The site posed a problem of mixed chemistry: exposed prolines and aliphatic side chains, which favor burial, lay among arginines, whose charged tips need water or a polar partner. A binder had to cover the former while accommodating the latter. The target was a PLD phosphodiesterase domain-containing protein from Geobacteraceae, and the binder was a helical minibinder of 63 residues.

Target sequence: MRTWVRGSVGLLLALCLTALPAHAHNPVTEPQLLENGSYGPVLIQKIQQAKRRILCVFFLFKITDSPRSLPRAVASELIAAQRRGVEVTVVLDATRQTQQDNRNATRILAQGGVRVVFAPAGTTTHAKAVAIDDRYVIIGSHNLTQSALTRNNELSLLVDSPQLAARMRRYLERLR

Starting binder: DDERERRIDRIARELFDRTFGEKADDNEEADEALVAGLSDDEKELLRRRFSALIAAYAEAQQR

Backbone model:
Amino acid sequence: MRTWVRGSVGLLLALCLTALPAHAHNPVTEPQLLENGSYGPVLIQKIQQAKRRILCVFFLFKITDSPRSLPRAVASELIAAQRRGVEVTVVLDATRQTQQDNRNATRILAQGGVRVVFAPAGTTTHAKAVAIDDRYVIIGSHNLTQSALTRNNELSLLVDSPQLAARMRRYLERLR
Amino acid sequence: DDERERRIDRIARELFDRTFGEKADDNEEADEALVAGLSDDEKELLRRRFSALIAAYAEAQQR
């Protein structure tokens, strides 16, 4: 009996080679799901790449004294963008529920020249979103807290949409 | 100097590994010990190196 079954192994290898590398492409044109701890690095990268404008809204922006504080890293990148000439605005919830937790970020961002705006205190602003360069939108469940950026189960979406960015800007203008 | 920068780079990598690495942990006392004695300028450099590692991690995850 001849060992001609080897042809079947060659077919499997050819299928694997043609299926995987040839179809890797273009995540920029499709919405990207940001799961759990993948959100923070992507947000920081987008802030570092920003050229014109960053507009944020957050319910919680909690900076601690930890040298690993990811919210601190985000704040530092927002300040660096402002110093490069990017127009940075951060809208924060101003209800009693968040007042203490948002205090450090408010102080640090303002000292760094970032425009901090409080949403009206009579209603909770529970949104978590960023618009970058009037084009990219990151929106979902992630608060800027260490737990949300590391160990929580969170979902957010990165979308390349000038239309969505413009609608978000108009929405936030109504909150002020 | 070069030696100061190399020390800051090592601290940044350790903080990164403890945050995102395979053996990530939550040891505040060890974190505080790592940064004890750093000046304000050194802490600022550390934050920049930490952010650079995070951005490189984002780029690697997109491949």

The binder's first two helices and their connecting loop surrounded the target's loop residues P67 and R68. Its third helix ran across target L70, R72 and E77 toward P41, I44 and Q45. All structures and outcomes were computed, with effects judged by a modelled interface score and never checked by experiment. Each trial mutated the binder and was compared with the baseline, the best design up to that point.

## Trial 1: A55M and A58S

Both mutations fell in the third helix, where A55 grazed target Q45 and Q48, and A58 rested against P41 and Q45. The variant ranked far lower and was discarded. The model could not place it with confidence. Methionine may have crowded the neighboring target helix, or serine may have suited the proline surface poorly, but the effects could not be separated.

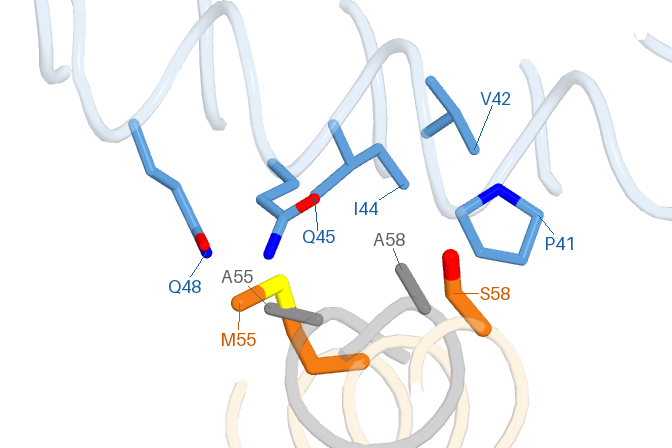
A55M and A58S are shown near target P41, I44, Q45 and Q48, with old side chains gray, new ones orange and target residues blue. Dashes in these pictures mark polar contacts in a single prediction; the text counts only contacts that most of the models share.

## Trial 2: F50W

Binder F50, in the third helix, lay against target R68 and L70. Tryptophan left the ranking essentially unchanged and was not adopted. Its larger ring also reached target A73, and binder A55 settled against Q45, so there seemed to be room for extra bulk, though no clear reward.

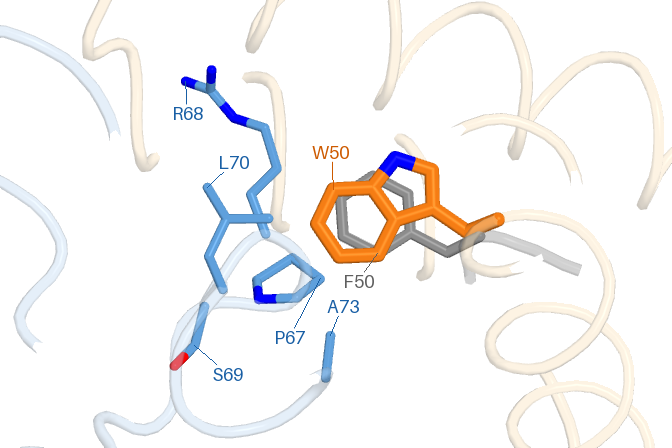
F50W is shown beside target R68, L70 and A73.

## Trial 3: R47L

In the same helix, binder R47 leaned on target R72, bringing positive charges together. With leucine, predicted affinity increased, and this design became the baseline. L47 kept the contact with R72 and extended to target A73 and S76. It probably relieved the repulsion while offering a nonpolar surface to the arginine's hydrocarbon stem.

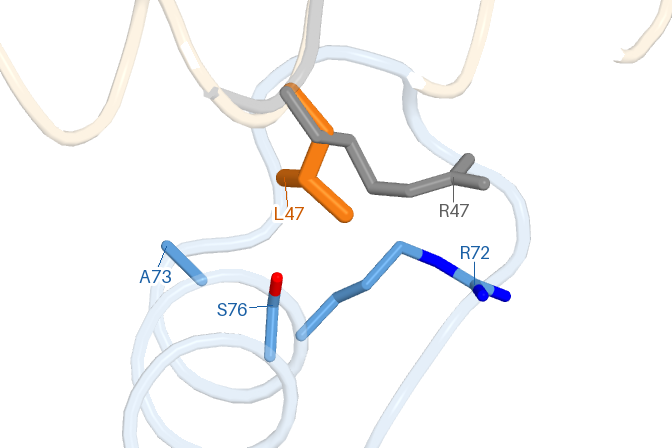
R47L is shown with target R72, A73 and S76.

## Trial 4: F50I

Isoleucine replaced the binder phenylalanine that covered target R68 and L70. The result was far inferior by the score and was dropped. No reliable binding mode emerged. Hydrophobicity alone was apparently insufficient: a short, branched side chain probably could not replace the reach and flat face of a ring.

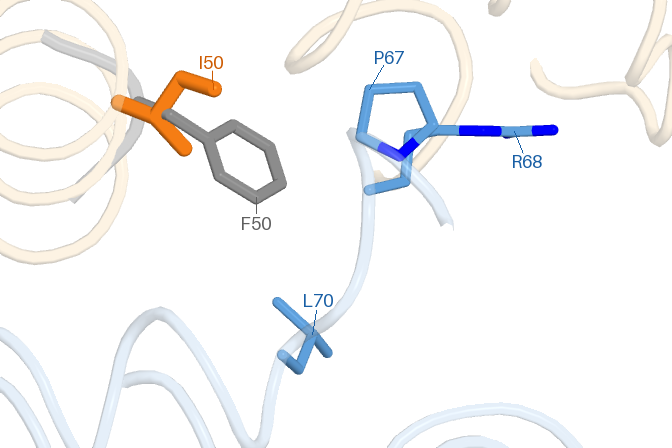
F50I is shown near target P67, R68 and L70.

## Trial 5: A55G

Binder A55 made only glancing contact with target I44, Q45 and Q48. The glycine variant ranked better and was carried forward. G55 remained just as peripheral, but binder S51 gained a backbone hydrogen bond with target Q48, while binder D26 lost a salt bridge to R151. Glycine usually costs helix stability, yet removing the methyl may have let the helices sit more comfortably together.

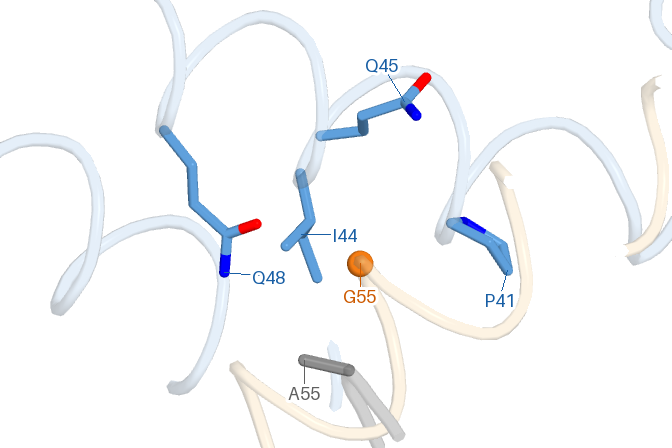
A55G is shown opposite target I44, Q45 and Q48.

## Trial 6: F50W

Tryptophan was tried again, now alongside L47 and G55, in place of the phenylalanine touching target R68 and L70. The ranking hardly moved, and the baseline kept F50. The indole added target S69 and A73 to those contacts, but broader coverage again brought no clear benefit.

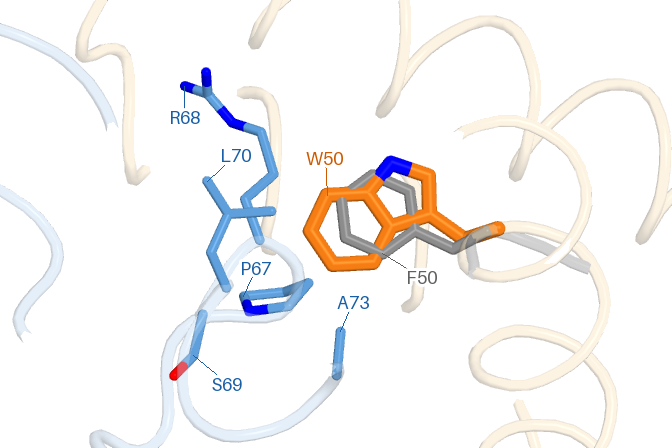
F50W is shown with target R68, S69, L70 and A73.

## Trial 7: L15F and F50W

Binder L15, in the first helix, sat against target P67 and R68, while F50 met R68 and L70. The double mutant was expected to be a stronger binder, and both mutations entered the baseline.

F15 kept leucine's partners, and W50 again spanned R68, S69, L70 and A73. Binder T19 gained a hydrogen bond to R68 and binder E32 a contact with P67, although binder R18 came near R68's like charge. Since F50W alone had been neutral, the gain pointed to L15F, either by itself or together with tryptophan. An aromatic face plausibly fitted the proline and arginine better.

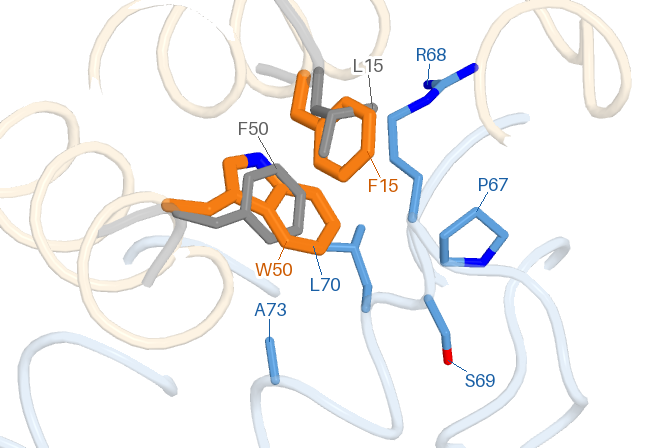
L15F and F50W are shown around target P67, R68, S69, L70 and A73.

## Trial 8: N27D

N27, in the binder's loop, only brushed target R68. Aspartate ranked about level with the baseline and was not retained. It stayed at the fringe of R68, probably too far away for its negative charge to matter.

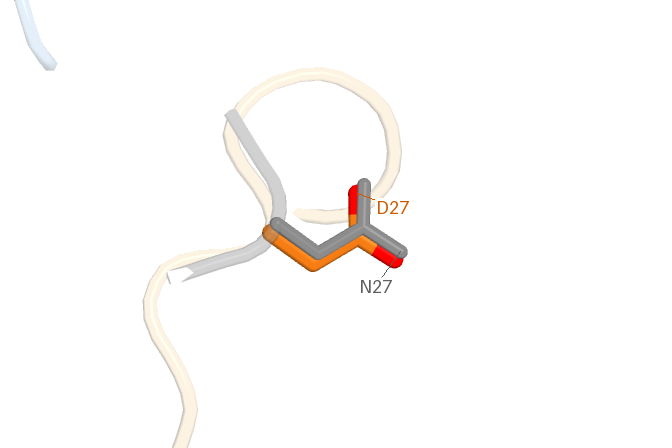
N27D is shown with no target residue near enough to be drawn.

## Trial 9: E44M

Binder E44, in the third helix, had no lasting partner on the target. Methionine made no appreciable difference to predicted affinity, so glutamate stayed. M44 found no partner either, suggesting that the position lay outside the working interface.

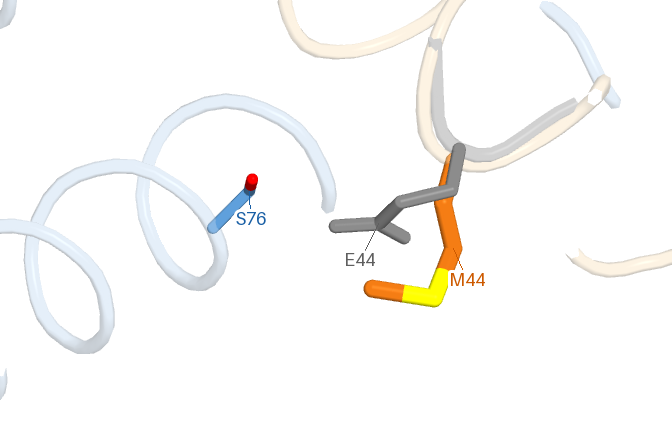
E44M is shown with target S76.

## Trial 10: W50Y and A58E

Binder W50 covered target R68, S69, L70 and A73, and A58 lay against P41, V42 and Q45. This pair of mutations ranked worse and was set aside. Y50 donated a hydrogen bond to R68's backbone and still touched R68 and L70, but gave up S69 and A73. E58 kept alanine's neighbors, placing a charge beside nonpolar P41 and V42. Since phenylalanine had matched tryptophan earlier, lost coverage alone was a weak explanation; burying the hydroxyl or the carboxylate could have been costly.

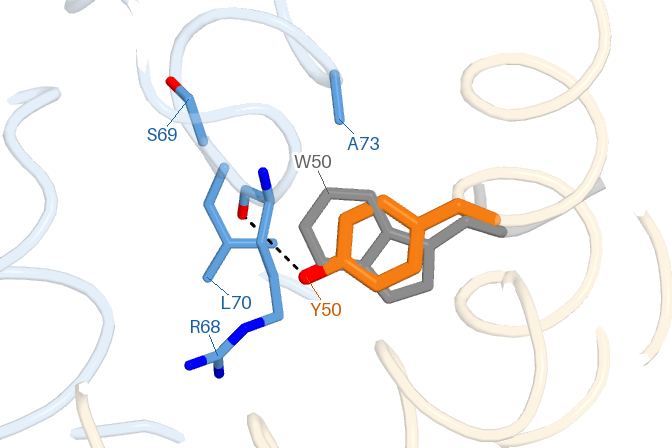
W50Y is shown among target R68, S69, L70 and A73.

## Trial 11: D26Y

In this baseline, the binder's loop residue D26 again formed a salt bridge with target R151. Tyrosine was neither superior nor inferior by the score, and D26 remained. The ring lay against R151 instead, so either that contact compensated for the ion pair or neither contributed much.

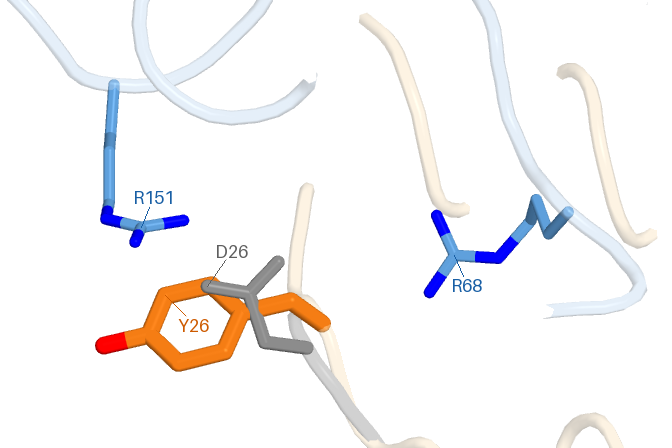
D26Y is shown near target R68 and R151.

## Trial 12: L47M and W50D

Binder L47 touched target R72, A73 and S76, next to W50's patch of R68, S69, L70 and A73. Predicted affinity decreased sharply, and neither mutation was kept. M47 held R72 and S76 but lost A73, while D50 made no persistent contact despite the arginines in the area. Loss of the ring was the likelier cause, given the F50I result, although L47M was never tested alone.

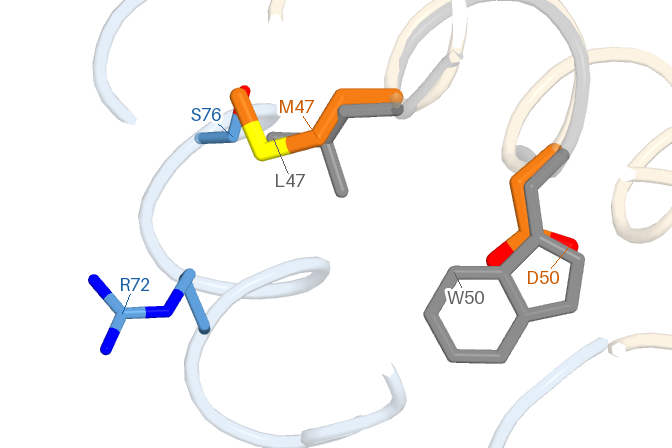
L47M and W50D are shown with target R72 and S76, the old binder superimposed on the new pose.

## Trial 13: E44Q

This mutation neutralized binder E44, which did not consistently touch the target. The variant ranked much as the baseline did and was not taken up. Glutamine also stayed clear, supporting the view that charge here mattered little.

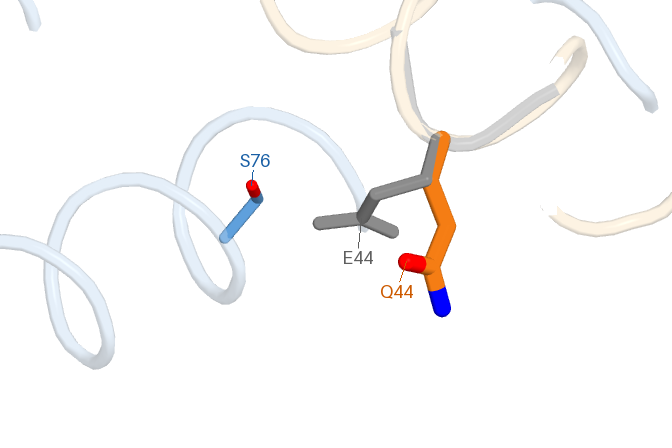
E44Q is shown with target S76.

## Trial 14: Q62Y

Near the end of the binder's third helix, Q62 hydrogen-bonded to target Q45. Tyrosine left predicted affinity about where it was, and glutamine was retained. Y62 exchanged the bond for contacts with target Q32 and V42, apparently an even trade at the interface's edge.

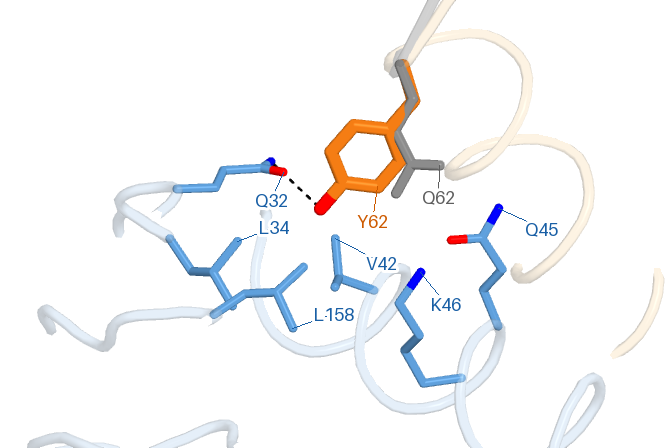
Q62Y is shown near target Q32, V42 and Q45.

## Trial 15: T19V

Binder T19, in the first helix, hydrogen-bonded to target R68 and rested on L70. The valine variant was expected to be a much weaker binder and was rejected. V19 only skimmed target R68, L70 and T150, and binder R18 lost its backbone hydrogen bond with R68, along with its proximity to that charge. Valine is nearly threonine's shape, so the missing hydroxyl probably mattered for holding R68 in place.

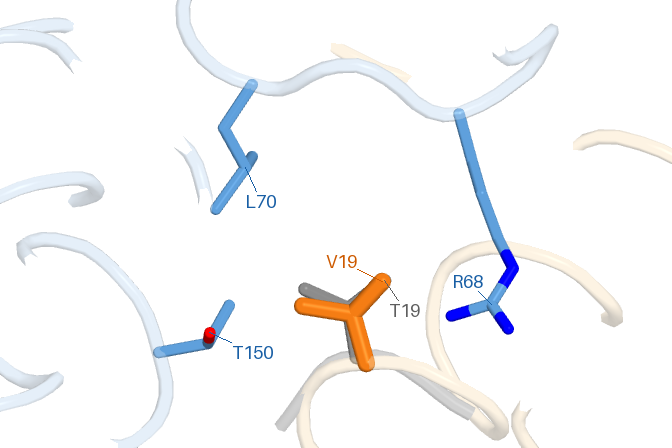
T19V is shown with target R68, L70 and T150.

## Trial 16: T19Y

Tyrosine replaced the same binder threonine, with its hydrogen bond to target R68 and its contact with L70. This design ranked far worse, leaving the baseline intact.

Y19 hydrogen-bonded to R68, including its backbone, and to target Q146, and it touched R68, L70 and T150. Binder R18 now leaned on R68 and D26 gained a salt bridge to it, but R18's backbone bond and D25's salt bridge to R68 disappeared. The bulky ring probably rearranged the network around the arginine. Both replacements of T19 lost the R18 bond, suggesting that the position needed a hydroxyl on a small side chain.

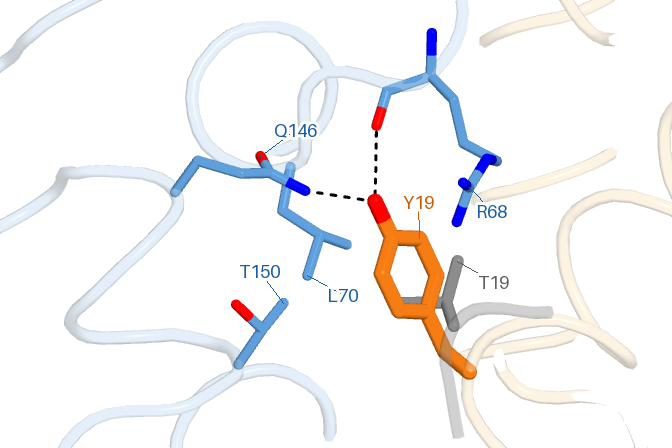
T19Y is shown with target R68, L70, Q146 and T150.

## The final design

The best design came from trial 7 and carried L15F, R47L, F50W and A55G. It ranked far higher than the starting binder, and its interface was predicted with confidence.

Final binder: DDERERRIDRIAREFFDRTFGEKADDNEEADEALVAGLSDDEKELLLRRWSALIGAYAEAQQR

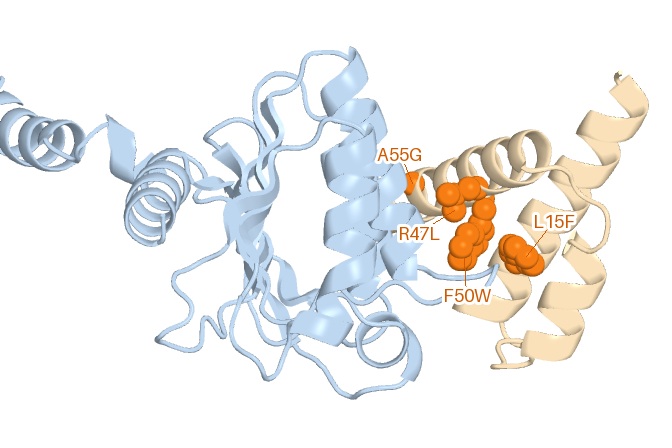
The final complex is shown with the target pale blue, the binder pale orange and the mutated side chains as orange spheres.

The predictions favored enclosing target R68 with both aromatic and polar groups. Binder position 50 called for a large ring, phenylalanine or tryptophan, over R68 and L70, and position 15 favored phenylalanine against P67 and R68, at least alongside W50. Threonine at 19 supported a polar network that included R18's backbone and the carboxylates of D25 and D31.

Along the third helix, the model preferred leucine at 47, facing target R72, and glycine at 55, facing Q45 and Q48. Binder F20, I54, Y57 and A58 covered target P41, though none was varied alone. Positions 26, 27, 44 and 62 tolerated the substitutions tried.

The predictions argued against a positive charge opposite target R72, loss of the ring at binder position 50, and either removing the hydroxyl or adding bulk at 19. Less certainly, since these mutations came only in pairs, they discouraged a long side chain at 55 and polar or charged ones at 58.